The target is the leucine-responsive regulatory protein from Alphaproteobacteria: MEIERTELDATDRRIIRLLIEDASRSNNELAAKVGLSPAPLSRRLARLYAAGVIRQTVVVDPKALGIGFQAFVEVTLERTASKVGQRFIELVSRMPEVVECHTVAGDFDFLLKIAVRDVADYKRLLWSEFEQIAEIKTLRSTILLDSSKIQAAP

The starting design is an 89-residue minibinder: SSSSSVIAKGIRLTTDHKKKKLYIELEAEFDDETYYFTLIVDKDGNLLNEGYSYEFKDGYFYFYDPDGELLVIAPPEIAAILKEFIKPR

The site combines a target strand, K137 to I143, with a helical surface that includes V119, Y122, K123, L126, W127 and E131. The binder's first strand pairs with the target strand through backbone hydrogen bonds, while I81, E84 and F85 of its helix gather around target V119. Residues numbered above 100 belong to the target; the rest belong to the binder unless stated otherwise.

All structures and binding effects described here come from computation, not experiment. Each variant is made from, and compared with, the best design so far, called the reference.

## Variant 1: L13T and H17E

L13, in the first strand, rests against Y122. H17, in the following loop, touches F130, E131, I136 and L139. The variant scores below the starting design. Backbone pairing survives, but T13 loses Y122, and E17 loses F130 and E131. Either loss of packing could be responsible.

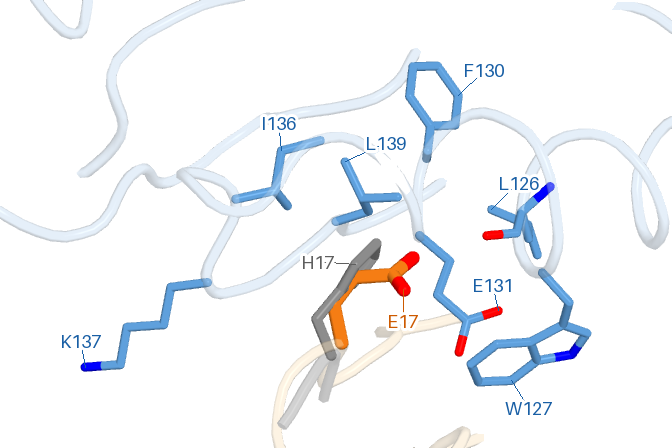
H17E beside target F130, E131, I136 and L139, with the old side chain gray, the new one orange and target residues blue. Dashes in these pictures mark polar contacts in a single prediction; the text follows the consensus of the predictions, so the two can differ.

## Variant 2: R12E

R12, in the first strand, lies against R140, putting two positive charges close together. Predicted binding is essentially unchanged, and the reference stays. E12 forms a salt bridge with R140 and a hydrogen bond to T142, but the cost of stripping water from these groups may offset the gain.

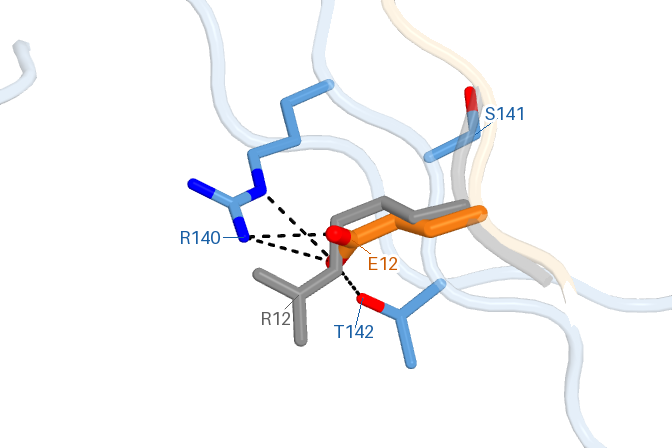
R12E with target R140, S141 and T142.

## Variant 3: R12E and T14V

The charge reversal beside R140 is now combined with a replacement of T14, which only grazes T138, L139 and R140. This variant is predicted to bind more tightly and becomes the reference. E12 makes the same contacts as in variant 2, V14 packs against R140, and binder E25 gains a salt bridge to that arginine. Since R12E alone is neutral, valine appears to make the difference, perhaps by covering the arginine's nonpolar stem. Whether it needs E12 is untested.

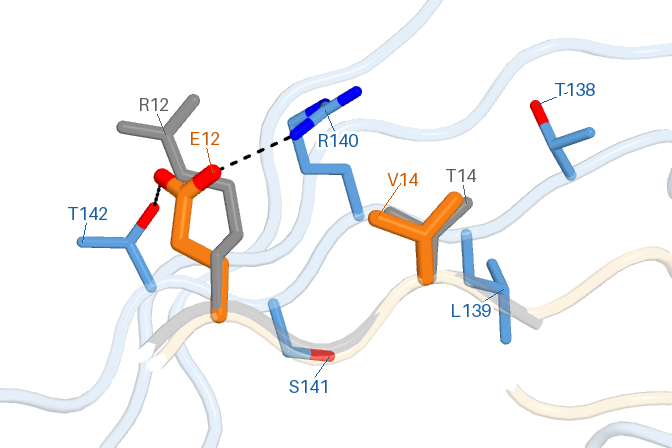
R12E and T14V along target residues T138 to T142.

## Variant 4: L13Y and E25Y

L13 contacts Y122 and pairs with the backbone of S141; E25, in the second strand, bridges to R140. The combination is computed to be unfavorable. The binder shifts, so that Y13 pairs with L139 and binder I11 takes over S141. Y25 touches R140, but the salt bridges from positions 12 and 25 disappear. The bulkier tyrosine at 13 or the lost charge at 25 may promote this slip in strand register.

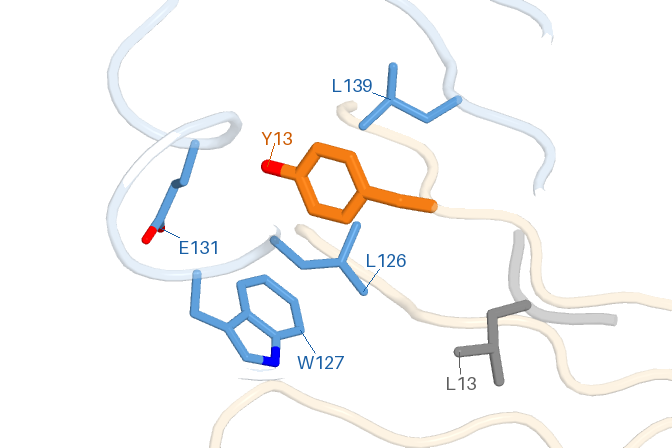
L13Y near target L126, W127, E131 and L139, with the old binder laid onto the new pose.

## Variant 5: L13K and K20A

L13 sits against Y122, and K20, in the second strand, forms a salt bridge with E131. The variant scores far below the reference. The strand slips again: K13 pairs with L139 and bridges to E131, while A20 touches W127. A charge may be poorly suited to leucine's original surroundings, although its effect cannot be separated from the loss of K20.

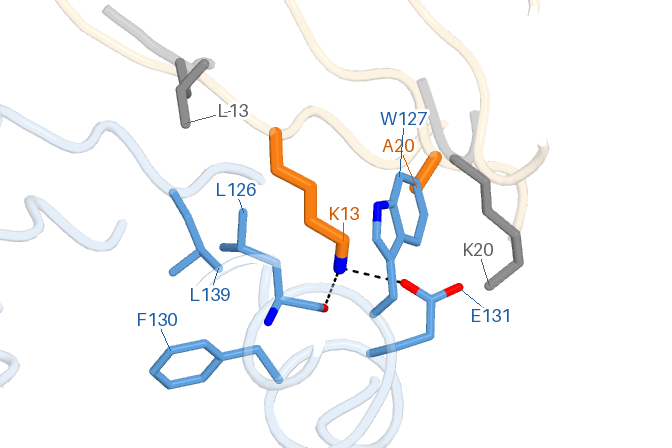
L13K and K20A near target L126, W127, E131 and L139, with the old binder superimposed on the new pose.

## Variant 6: K18L

The loop residue K18 lies against target E78. Its replacement is predicted to weaken binding. L18 finds no lasting contact, which suggests that a positive side chain suits this acidic neighbor better than a hydrocarbon does.

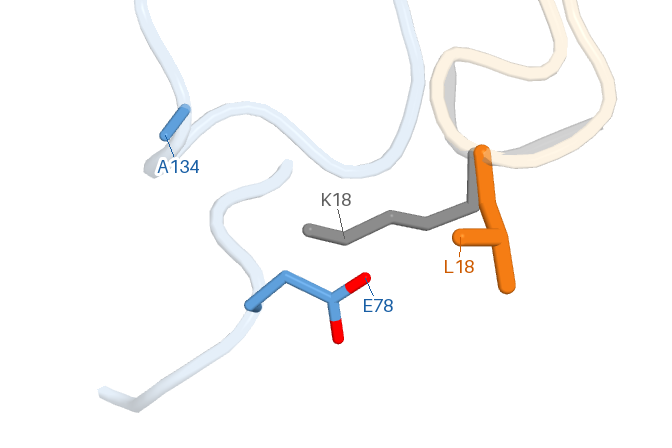
K18L with target E78 and A134.

## Variant 7: E84Q and F85V

In the binder helix, E84 touches V119 and A120, and its backbone hydrogen-bonds to K123. F85 lies against V119, K123 and L126. The pair is computed to be strongly unfavorable. The complex cannot be modelled reliably, so the new contacts are unknown; removal of the aromatic ring is a plausible cause.

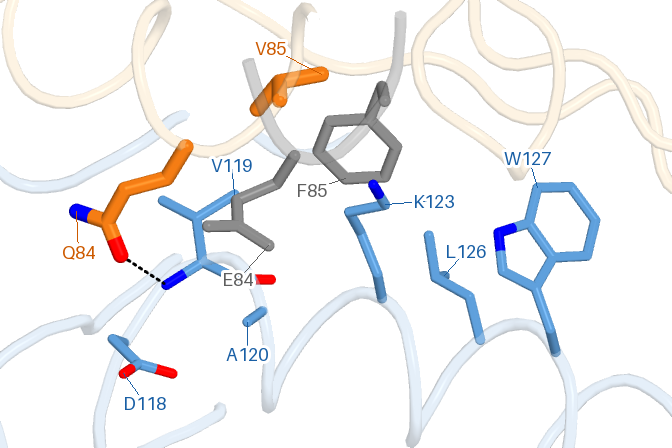
E84Q and F85V with target V119, A120, K123 and L126.

## Variant 8: S2P and K21L

S2, near the amino terminus, has no persistent target contact, and K21, in the second strand, only brushes W127. The variant scores above the reference, and both replacements are carried forward. Neither new residue adds a contact, and K18 loses its packing against target E78, so the interface does not explain the gain.

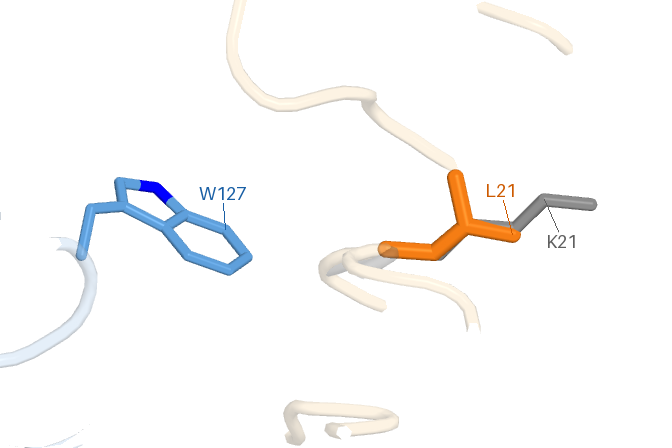
K21L beside target W127.

## Variant 9: L13I and K20E

In the new reference, L13 touches both Y122 and I143, while K20 bridges to E131. The variant is predicted to bind more weakly. I13 keeps I143 but loses Y122, and E20 brings a negative charge close to E131. Poorer packing and repulsion probably both contribute.

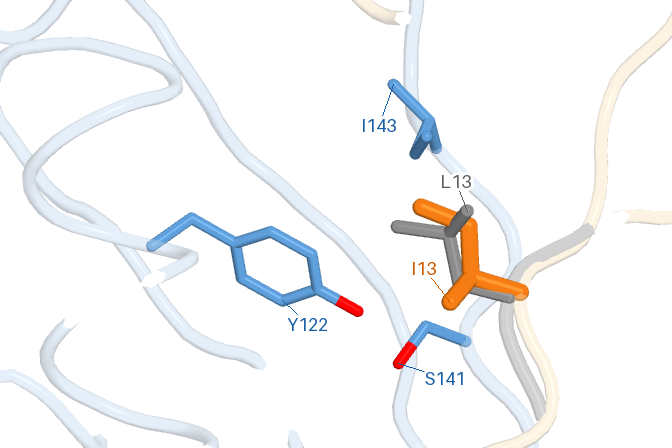
L13I with target Y122, S141 and I143.

## Variant 10: L13M and K43R

L13 contacts Y122 and I143; the loop residue K43 lies on W127 and bridges to E131. These conservative replacements score below the reference. Both new side chains keep the same partners, leaving the decline without an evident structural cause.

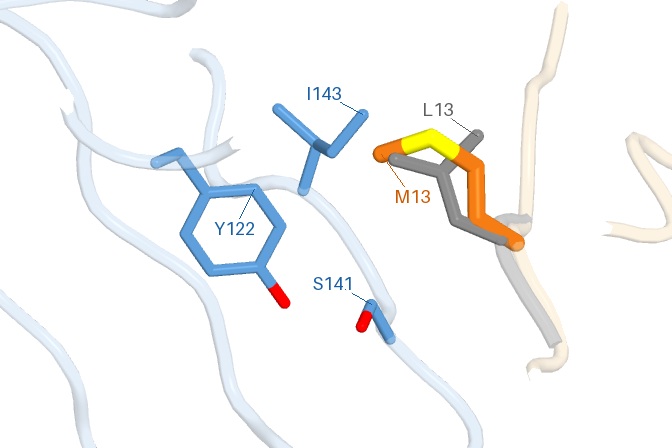
L13M with target Y122, S141 and I143.

## Variant 11: K43E and I81M

K43 meets W127 and E131, while I81, in the helix, packs against V119 and I143. Together the replacements are predicted to weaken binding. M81 retains its neighbors, and E43 still touches W127 but cannot bridge to E131. The lost charge pair is a likely reason, though methionine may also fit less well.

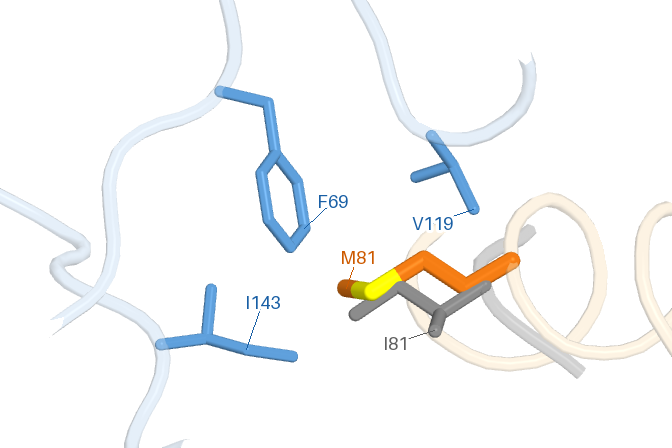
I81M with target F69, V119 and I143.

## Variant 12: F85V

F85, which covers V119, K123 and L126, is now replaced alone. The variant is predicted to bind much more weakly. V85 scarcely reaches V119 and K123 and loses L126, while neighboring E84 loses A120. Valine appears too short to span this patch, and it could account for much of the decline in variant 7.

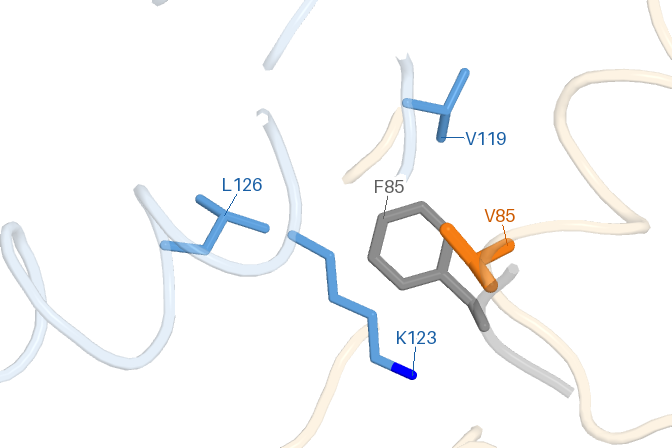
F85V facing target V119, K123 and L126.

## Variant 13: E84D and F85W

E84 and F85 together contact V119, A120, K123 and L126. Shortening the acid and enlarging the ring is computed to be strongly unfavorable. All those contacts persist, and W85 even adds Y122, so lost contacts are not the explanation. Crowding by the larger ring is possible, but D84 may share the responsibility.

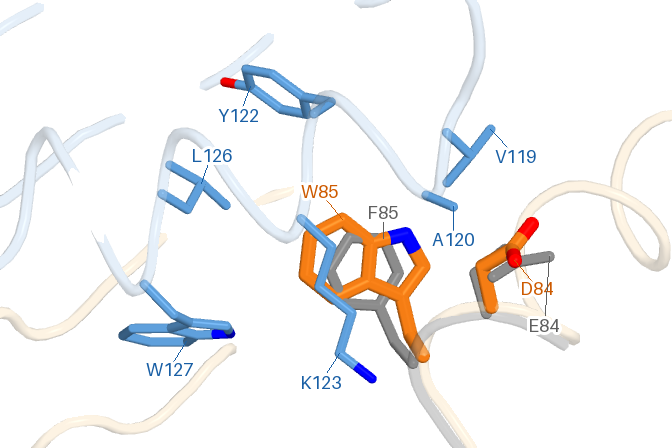
F85W and E84D with target V119, A120, Y122, K123 and L126.

## Variant 14: K20R and E84L

K20 packs against E131 and bridges to it; E84 touches V119 and A120. The variant scores far below the reference. R20 keeps the salt bridge without the packing, and L84 preserves the glutamate's contacts. These small differences hardly explain the drop, although removing a negative charge near K123 might matter.

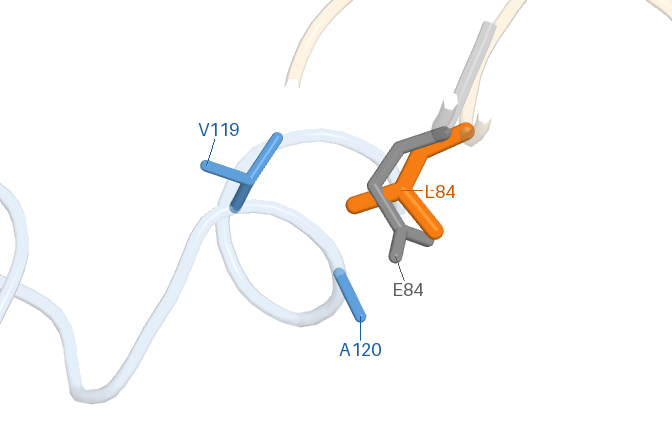
E84L beside target V119 and A120.

## Variant 15: L13W and E84W

L13 rests on Y122 and I143, and E84 on V119 and A120. Placing tryptophan at both positions is predicted to weaken binding greatly. W84 keeps the old contacts, while W13 reaches target F69 and adds hydrogen bonds to Y122 and S141. However, E12 loses its packing against R140, and H17 its hydrogen bond to I133. The added bulk may disturb the surrounding interface, though neither replacement is tested alone.

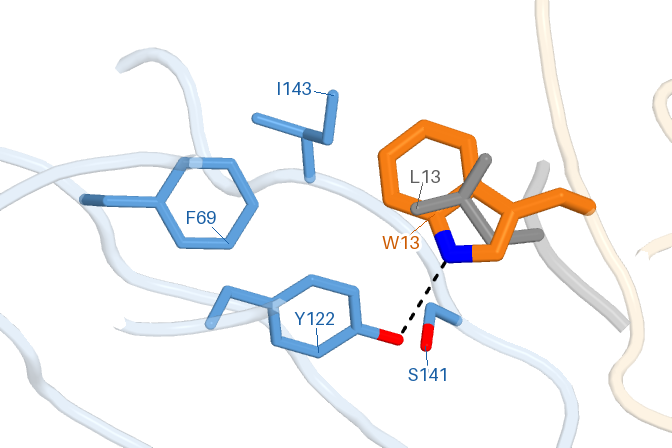
L13W among target F69, Y122, S141 and I143.

## Variant 16: L22I and F85Y

L22, in the second strand, touches W127, and F85 spans V119, K123 and L126. The variant is predicted to bind far more weakly. I22 keeps W127, but Y85 loses L126 and binder L13 loses Y122. A hydroxyl may be hard to accommodate on this largely nonpolar patch, and the altered branching at 22 could also contribute.

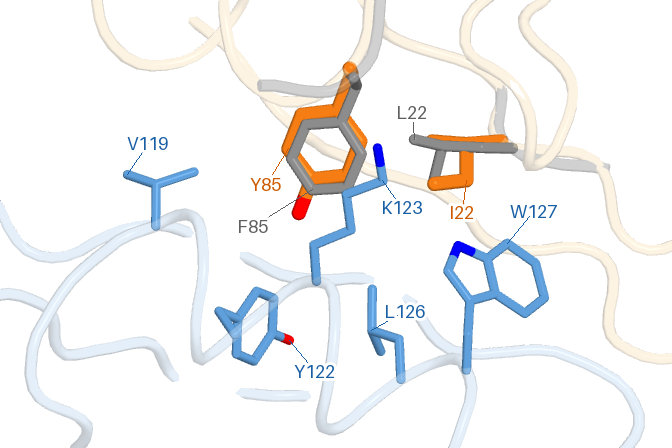
F85Y and L22I with target V119, Y122, K123, L126 and W127.

## Variant 17: H17Y

In the reference, H17 touches E131, I136 and K137 and hydrogen-bonds to the backbone of E131 and I133. The replacement is computed to be favorable and is kept. Y17 retains the backbone pairing with K137, packs among L126, W127, F130, E131, I136 and L139, and hydrogen-bonds to the backbone of L126. The longer aromatic side chain probably fills the space between target helix and strand more fully, while finding a partner for its hydroxyl.

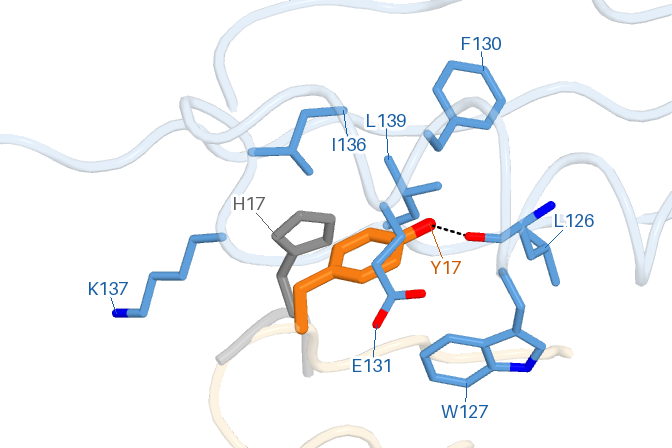
H17Y among target L126, W127, F130, E131, I136, K137 and L139.

## The resulting design

The best design carries S2P, R12E, T14V, H17Y and K21L. It scores far above the starting design, and its interface is predicted with confidence.

Its sequence is: SPSSSVIAKGIELVTDYKKKLLYIELEAEFDDETYYFTLIVDKDGNLLNEGYSYEFKDGYFYFYDPDGELLVIAPPEIAAILKEFIKPR

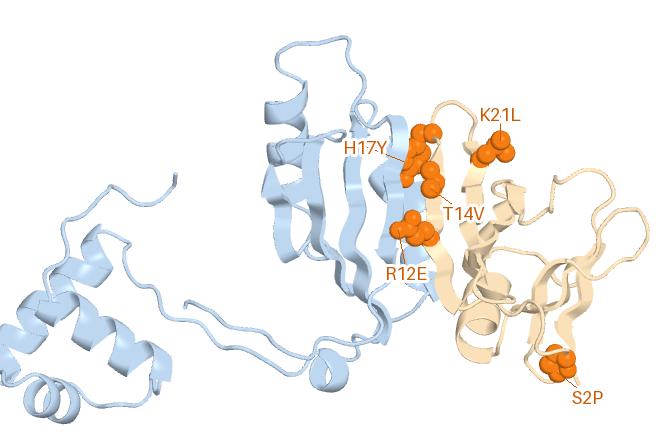
The whole final complex, with the target pale blue, the binder pale orange and side chains that differ from the start as orange spheres.

## What the target asks of a binder

The predictions favor a binder whose backbone at positions 13, 15 and 17 pairs with target S141, L139 and K137. Tyrosine at 17 suits the largely hydrophobic space beside that strand. Around target R140, the favored arrangement is valine at 14 with glutamates at 12 and 25, while target E131 is met by lysines at 20 and 43. On the helix, phenylalanine at 85 covers V119, K123 and L126, accompanied by isoleucine at 81 and glutamate at 84.

The clearest things to avoid are shrinking F85 to valine and exchanging K18 for leucine. The predictions also disfavor every variant that replaces L13 or E84, enlarges the ring at 85, or puts an acid at 20 or 43, although that evidence comes from paired replacements. Additional contacts alone do not ensure tighter predicted binding: the favored side chains match their neighbors in size and charge and leave the strand in register.